Scientist: The target is a bacterial cupin domain-containing protein, with this sequence: MYDFLTPEIKPIITASILKHAEGEKLFSPSQDITLKVSGVNSEFASTFEIGVPVGFDVGAHFHKRTEELFYVTSGKLLFMAFEPVEYTDNWFDWVGPNGERPVICEAGTLIHVPNYTPHAFANISNETARMVFQASPPPDHEEYFKGLIEILNSNSVVDSKSIEALRKKHDVHQITKLRFLDGHDTPDEKNFQ

The starting minibinder is: SKEVWARLGALTQEEKNRFAEFARELYREKFGDSDDIDYLEFFKWQNKNLEEILDRVLEKLRQ

Co-folded model of the target and the binder:
């Protein structure tokens, strides 16, 4: 029985093959973000290709519901994903209960982040790094990125209260500040494994 | 202590989720019910009280 007046409950799912840089561009002033698989086309995850500029530090944060997977495709990123024994405002110095430290993650590195796990990345190298990023379930990270870009592009003076509200709405719970490092704040890569 | 961290590491994901929720409830009860939690200060507090919070959560889960 065909009844096109009865709405479809589940979304239309289509297959795709996207080469590098193909997808929906999200014109971020901070990260180069391309949406590869949207929650409209996947019930399980939002998938992005991300370029991380030199000096970008996303800051340590966690999610209550979101599980994440990162795969570094070029360059390298300083990464952490653990519960530190002592929290400070600089995650570069954090140490986990089993001696975990931030790690230099080169191309080919996969990072899995369960919900409620503090994690961070920063580009402390001298060239842009790139990764695939997947967040489950959709679409909170899609909406977070789009909302953040709208805020940053619509105003030269960024309202921290608006960003805090956006993060809270989309399951992003910041611990240390997002920042761009200058040479004075950038640690030596040899301090890490 | 190393023993407390080992106990945390042994929790299932569901138990970790319940731990996190309970710790937040305690924090709000002790320091005020606010929508704007300073997570750096929250986690510093949680780590100082880690064993007590963990004991209380595990007791509730074993009911």
């Amino acid at each position: 029985m065909y009844d096109f007046l009865t709405p479809e409950i589940k979304p239309i799912i289509t297959a795709s093959i996207l080469k590098h840089a193909e997808g929906e561009k999200l014109f971020s002033p901070s990260q180069d973000i391309t949406l590869k698989v949207s929650g409209v086309n996947s019930e399980f995850a939002s998938t992005f290709e991300i370029g991380v500029p030199v000096g970008f530090d996303v800051g340590a944060h966690f999610h209550k519901r979101t599980e994440e997977l990162f795969y570094v495709t070029s360059g390298k990123l300083l990464f952490m994903a653990f519960e530190p024994v002592e929290y400070t405002d600089n995650w570069f110095d954090w140490v986990g209960p089993n001696g975990e430290r931030p790690v230099i993650c080169e191309a080919g590195t996969l990072i899995h982040v369960p919900n409620y796990t503090p994690h961070a990345f920063a580009n402390i190298s001298n060239e842009t790094a790139r990764m695939v990023f997947q967040a489950s379930p959709p679409p909170d990270h899609e909406e977070y990125f789009k909302g953040l870009i709208e805020i940053l592009n619509s105003n030269s003076v960024v309202d921290s209260k608006s960003i805090e509200a956006l993060r809270k709405k989309h399951d992003v719970h910041q611990i240390t500040k997002l920042r761009f490092l200058d040479g004075h704040d950038t640690p030596d890569e040899k301090n890490f494994q | 202590s190393k023993e407390v961290w080992a106990r945390l590491g042994a929790l299932t994901q569901e138990e970790k989720n319940r731990f996190a929720e309970f710790a937040r409830e305690l924090y709000r009860e002790k320091f005020g019910d606010s929508d704007d939690i300073d997570y750096l200060e929250f986690f510093k507090w949680q780590n100082k009280n880690l064993e007590e919070i963990l004991d209380r959560v595990l007791e509730k889960l074993r009911q």

Colleague: All structures here are modelled, and the effects on binding are predicted from those models rather than measured.

Scientist: What happens with Leu40Glu and Asn47Gln in the binder's third helix?

Colleague: The pair is predicted to impair binding, and the variant has no reliable placement. Leu40 originally lies against the target's Tyr87, Thr88, Asp89 and Ile175, while Asn47 hydrogen-bonds to the backbone of target Pro84 and Val85. Glutamate near Asp89 may be repelled, and glutamine may overreach those backbone groups.

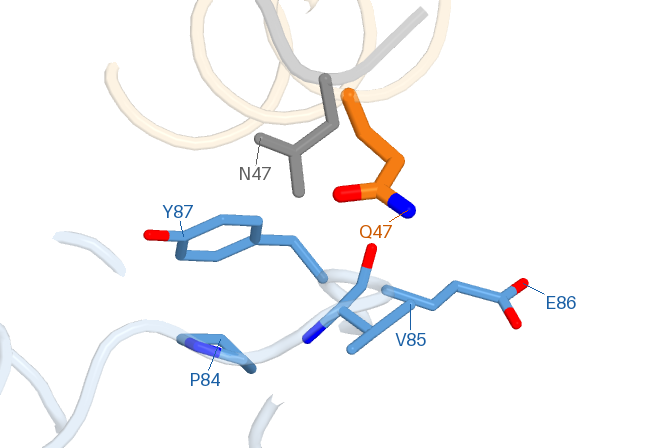
Asn47Gln, overlaid on the earlier pose near target Pro84, Val85 and Tyr87, with the old side chain gray, the new one orange and target residues blue. Throughout, dashed lines are the polar contacts of just the one model drawn; the text counts only contacts that most of the models share.

Scientist: And Arg24Met, Phe43Ile and Asn47Asp?

Colleague: They are expected to reduce affinity, again leaving the pose uncertain. Methionine removes a positive charge beside target Lys64, but isoleucine gives up a ring that rests against target Phe62, Tyr87 and Ile175. Aspartate also cannot donate hydrogen bonds as asparagine does. Either loss could matter.

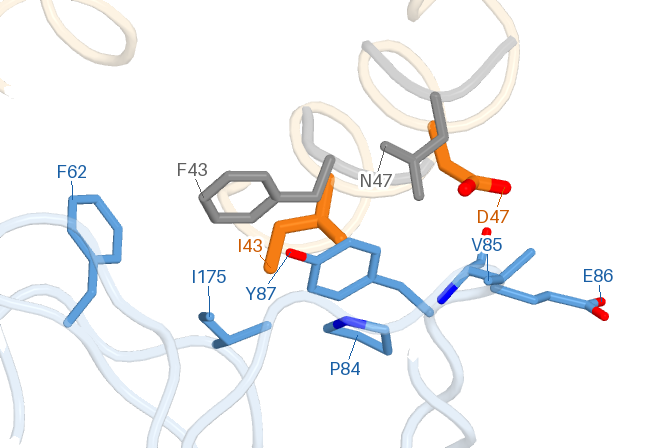
Asn47Asp and Phe43Ile, overlaid on the earlier pose near target Phe62, Pro84, Val85, Tyr87 and Ile175.

Scientist: What about Ala20Tyr, in the second helix?

Colleague: It is predicted to boost binding greatly, and this becomes the working design. Alanine only contacts target Tyr116. Tyrosine keeps that contact and hydrogen-bonds to target Glu83, so a ring tipped with a hydroxyl appears to suit both neighbors.

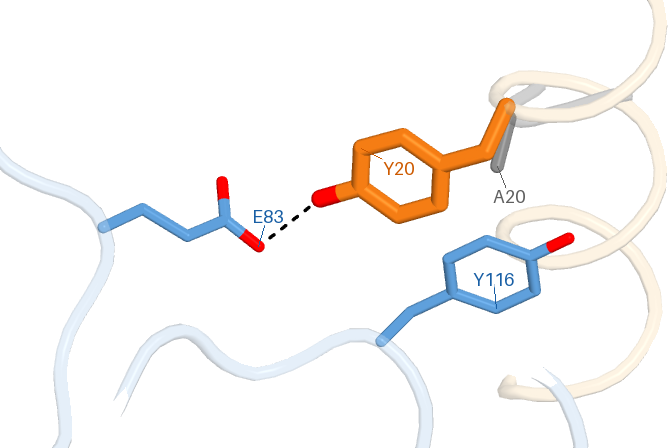
Ala20Tyr with target Glu83 and Tyr116.

Scientist: How do Trp5Lys, Leu40Arg and Phe43Met fare?

Colleague: They are expected to reduce affinity sharply, and no dependable pose emerges. Trp5, in the first helix, normally covers target Val85 and Pro97. Two hydrophobic contact residues become charged and Phe43 loses its ring, which plausibly weakens several patches at once.

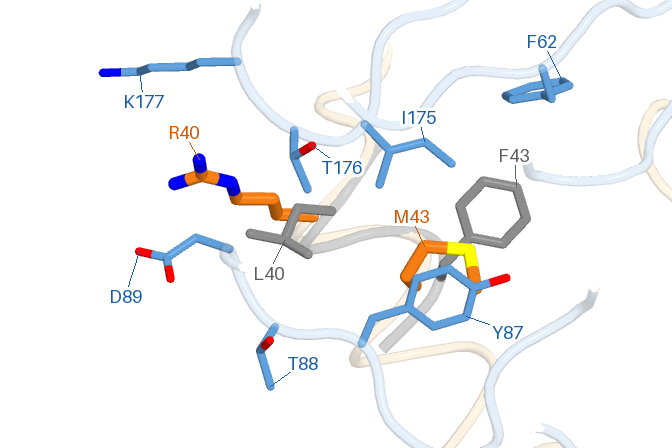
Leu40Arg and Phe43Met, overlaid on the earlier pose near target Phe62, Tyr87, Asp89 and Ile175.

Scientist: Take Trp5Leu, Glu21Phe and Tyr39Arg.

Colleague: This variant is predicted to impair binding severely and cannot be placed with confidence. It shrinks residue 5, removes Glu21's ability to hydrogen-bond with target Tyr116, and puts a charge where Tyr39 meets target Phe62, His173 and Ile175. Their separate effects are unknown.

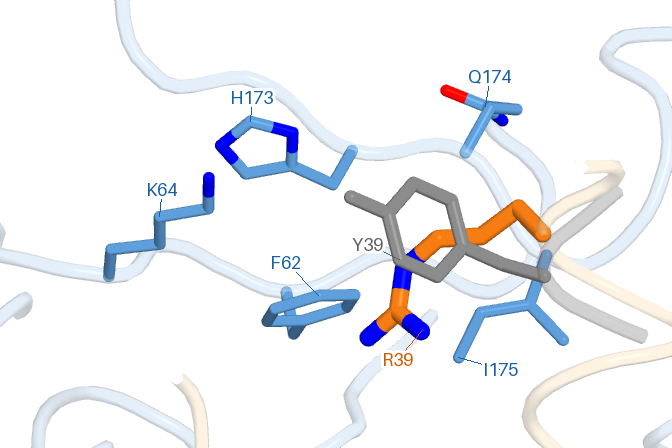
Tyr39Arg, overlaid on the earlier pose near target Phe62, Lys64, His173 and Ile175.

Scientist: What does Trp5Tyr do alone?

Colleague: It is predicted to diminish binding. Tyrosine still meets target Val85 and Pro97, so the contacts offer no clear explanation. Its smaller ring may cover them less well in this setting.

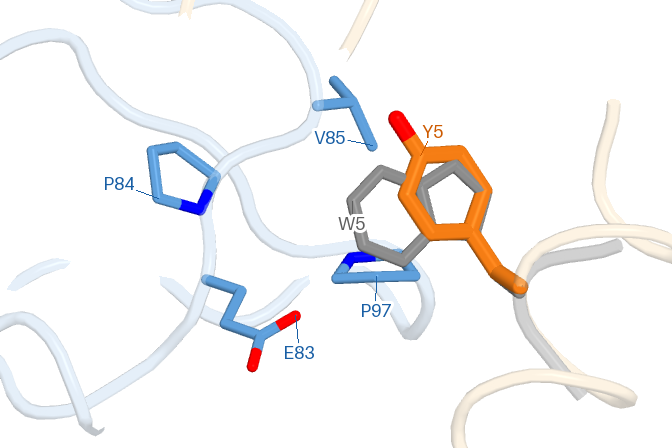
Trp5Tyr with target Glu83, Pro84, Val85 and Pro97.

Scientist: And Glu21Leu, Asp36Trp and Phe43Met?

Colleague: Together they are expected to reduce affinity substantially, and the binder adopts another pose. Glu21's hydrogen bond to target Tyr116 disappears, as does the salt bridge from Asp36, in a binder loop, to target Lys168. Trp36 instead meets target Lys177 and Arg179, and Met43 lies against target Leu152. Those new contacts apparently fail to compensate.

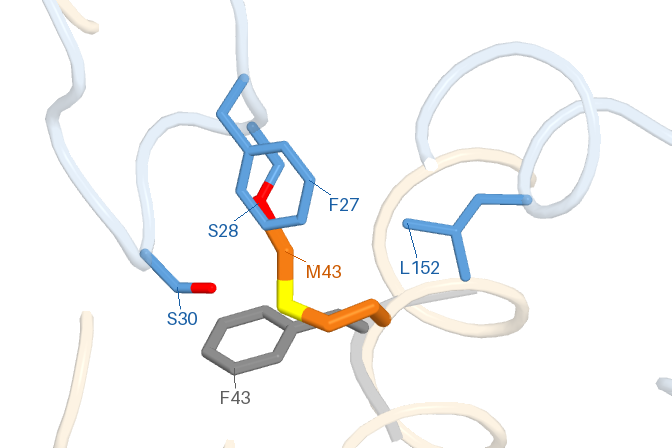
Phe43Met near target Phe27, Ser28, Ser30 and Leu152, with the old binder overlaid on the new pose.

Scientist: What comes of Arg24Gln, Phe43Tyr and Lys44Val?

Colleague: They are predicted to diminish binding greatly, with no trustworthy pose. In the working design, Arg24 touches target Lys64 and hydrogen-bonds to target Tyr116, while Phe43 and Lys44 both lean against target Tyr87. Valine may be too short to replace lysine's hydrocarbon stem, though nothing isolates that mutation.

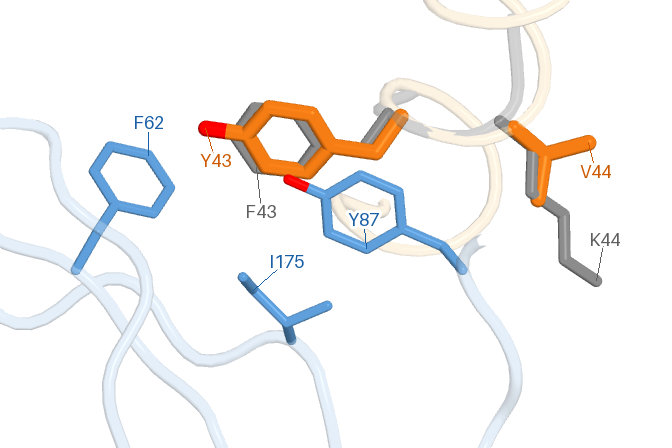
Phe43Tyr and Lys44Val with target Phe62, Tyr87 and Ile175.

Scientist: Suppose Lys2Leu accompanies Trp5Tyr.

Colleague: That is predicted to impair binding heavily. Lys2 has no lasting contact, leucine just grazes target Pro97, and Tyr5 stays against target Val85 and Pro97. Farther away, binder Arg24 loses its packing with Lys64 and its hydrogen bond to Tyr116.

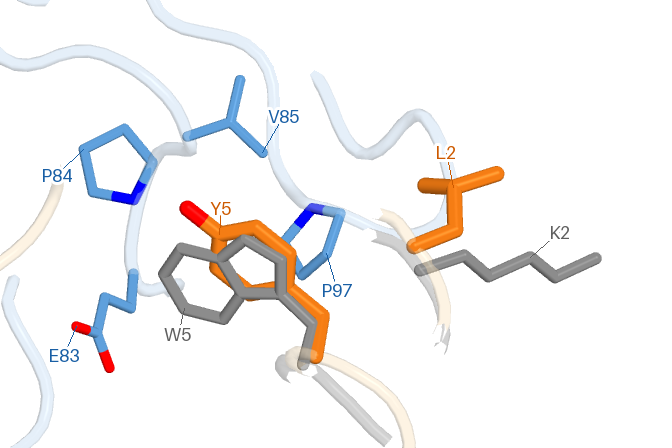
Trp5Tyr and Lys2Leu with target Glu83, Pro84, Val85 and Pro97.

Scientist: And Lys2Leu by itself?

Colleague: It too is expected to reduce affinity sharply. Leucine again brushes target Pro97, and binder Arg24 no longer rests against Lys64. Such small changes do not readily explain so large an effect.

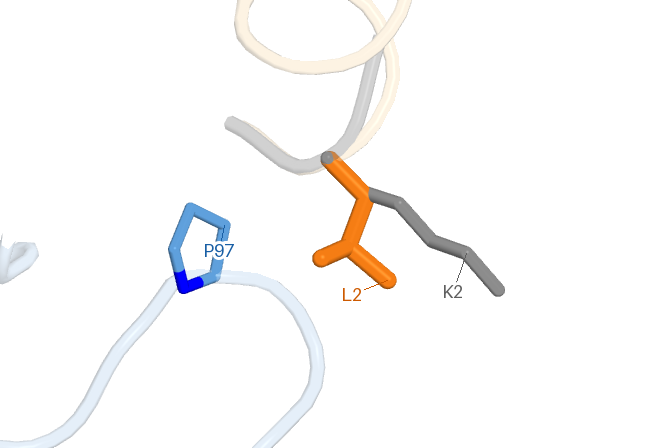
Lys2Leu beside target Pro97.

Scientist: How about Asn17Gly, Arg24Phe and Phe43Tyr?

Colleague: They are predicted to leave binding about the same, so the working design stays. Glycine gives up Asn17's hydrogen bond to target Asn115. Phe24 settles against target Phe62 and Lys64, Tyr43 keeps phenylalanine's partners, and binder Glu21 gains a salt bridge to Lys64. Gains and losses may cancel.

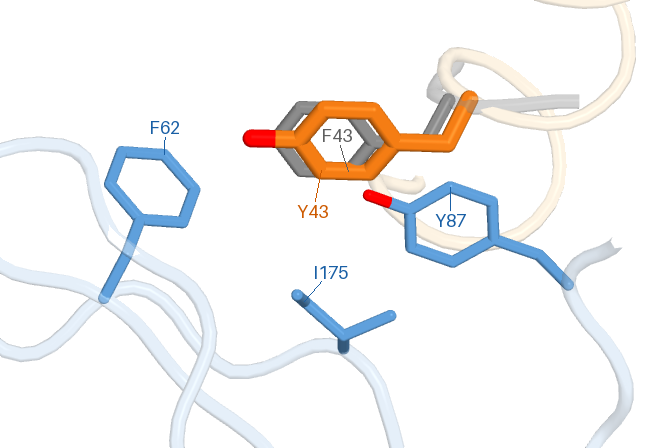
Phe43Tyr with target Phe62, Tyr87 and Ile175.

Scientist: What of Asn17Gln, Asp35Tyr and Leu40Ile?

Colleague: This combination is predicted to diminish binding. Gln17 loses the hydrogen bond to target Asn115, and Ile40 no longer reaches target Ile175, suggesting that length and branching matter. Tyr35 keeps the backbone hydrogen bond to target Lys168. Binder Arg24 and Asn47 also lose contacts, despite a new salt bridge from binder Lys16 to Glu83.

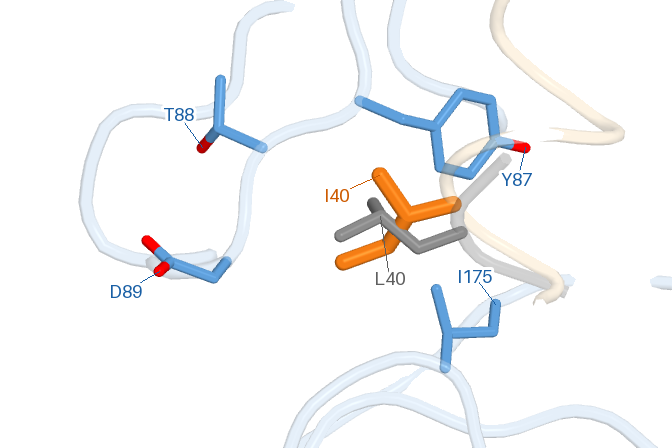
Leu40Ile with target Tyr87, Thr88, Asp89 and Ile175.

Scientist: And Leu8Lys with Val57Phe?

Colleague: These are expected to enhance affinity, and both enter the working design. In the first helix, Leu8 only skims target Glu83, whereas lysine forms a salt bridge with it. Binder Tyr20 trades its Glu83 hydrogen bond for contact with Phe62 and Lys64. Residue 57 makes no persistent target contact either way, so the salt bridge is the likelier cause, though it is not isolated.

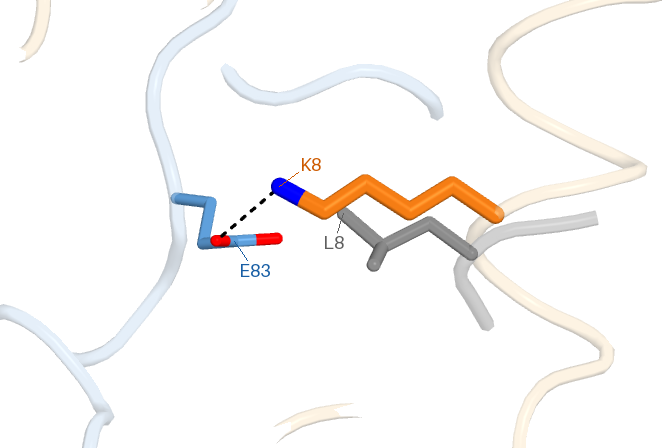
Leu8Lys beside target Glu83.

Scientist: What happens with Lys2Leu, Arg24Glu and Gln46Tyr?

Colleague: The variant is predicted to improve binding and becomes the working design. Arg24 has by now lost steady contact, and glutamate there forms a salt bridge with target Lys64, a sensible charge match. Tyr46, in the third helix, gains a light touch on target Glu83, and Leu2 one on Pro97. Binder Tyr20 also regains its Glu83 hydrogen bond. Leu2 is carried along despite its earlier result, and may not itself help.

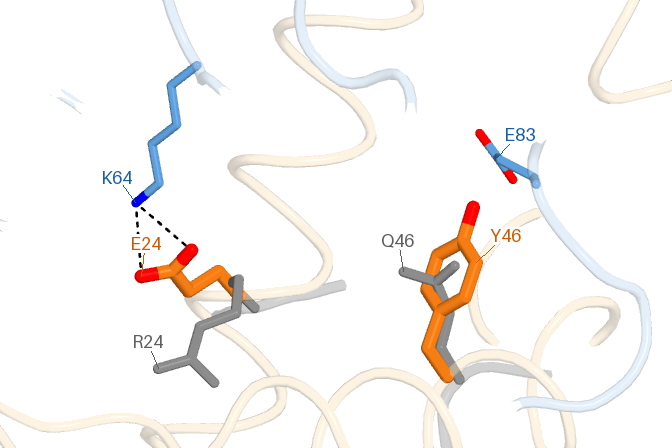
Arg24Glu and Gln46Tyr with target Lys64 and Glu83.

Scientist: How does Trp5Tyr do with Glu14Ala?

Colleague: The pair is predicted to impair binding. Trp5 now touches target Glu83, Val85 and Pro97, and tyrosine holds none of them steadily, which probably accounts for the loss. Residue 14 stays clear of the target before and after.

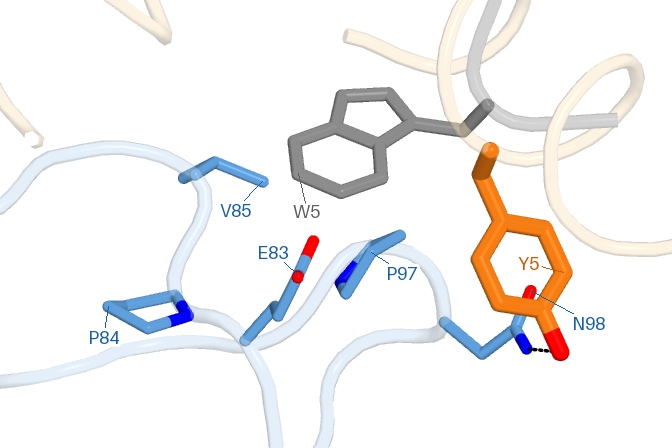
Trp5Tyr near target Glu83, Val85, Pro97 and Asn98.

Scientist: And Gln13Thr, Tyr20Val and Tyr46His?

Colleague: They are expected to reduce affinity greatly. Threonine loses Gln13's hydrogen bond to target Asn115, Val20 keeps Tyr116 but loses Glu83, and His46 drops away from Glu83 too. Binder Trp5 also loses its contacts. The shorter side chains seem unable to span the gap.

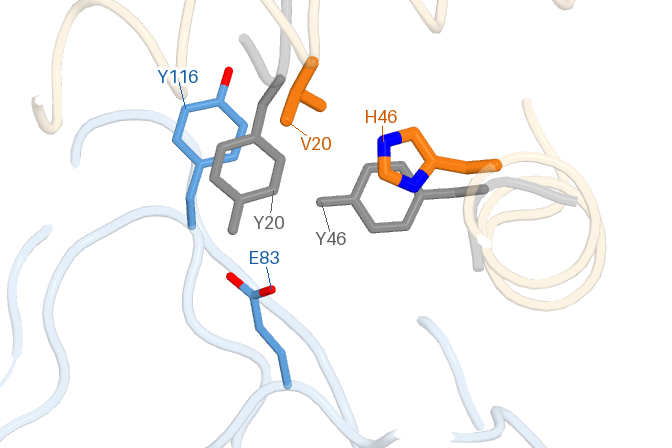
Tyr20Val and Tyr46His near target Glu83 and Tyr116.

Scientist: What about Ser1Met, Trp5Tyr and Gly9Asp?

Colleague: This variant is predicted to boost binding, and all three mutations are kept. Tyr5 retains tryptophan's contacts with target Glu83, Val85 and Pro97, while binder Leu2 settles against Pro97 and Gln13 regains a hydrogen bond to Asn115's backbone. Positions 1 and 9 have no stable target contacts before or after. Aspartate might steady the first helix better than glycine, but the contacts leave the cause open.

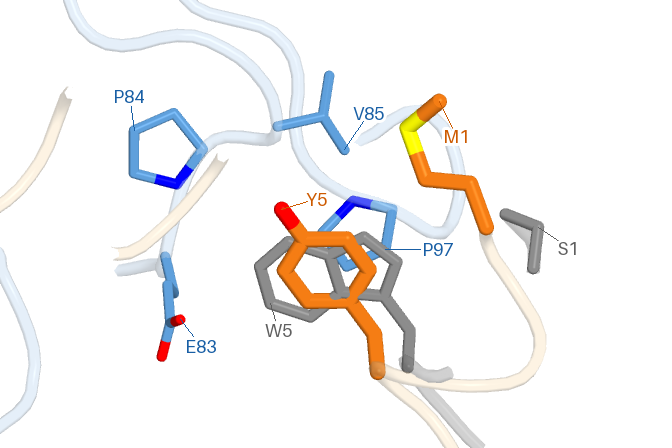
Trp5Tyr and Ser1Met near target Glu83, Pro84, Val85 and Pro97.

Scientist: Which design comes out best overall?

Colleague: That last one, which has a confidently modelled interface and is predicted to improve binding greatly over the start: MLEVYARKDALTQEEKNRFYEFAEELYREKFGDSDDIDYLEFFKWYNKNLEEILDRFLEKLRQ

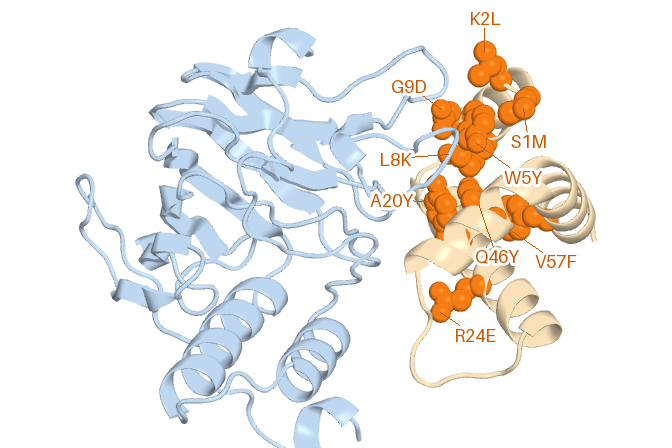
The final complex, with the target pale blue, the binder pale orange and side chains that differ from the start as orange spheres.

Scientist: So what does this target want from a binder?

Colleague: The predictions favor aromatic residues at binder positions 39 and 43 and leucine at 40, covering the patch around target Phe62, Tyr87 and Ile175. Lys44 lies against Tyr87, and Asn47 bonds to the neighboring backbone. Tyr20 has the clearest individual support, linking target Tyr116 and Glu83. Around it, the favored design offers Lys8 and Tyr46 to Glu83, Glu24 to Lys64, the amides Gln13 and Asn17 to Asn115, and Asp35 and Asp36 to Lys168. Position 5 suits a ring over Val85 and Pro97, with tyrosine succeeding in only one combination.

The predictions argue against charges at 5, 39 or 40, nonaromatic residues at 43, replacing Asn47, and shortening 13 or 20, although most of that evidence comes from combined mutations.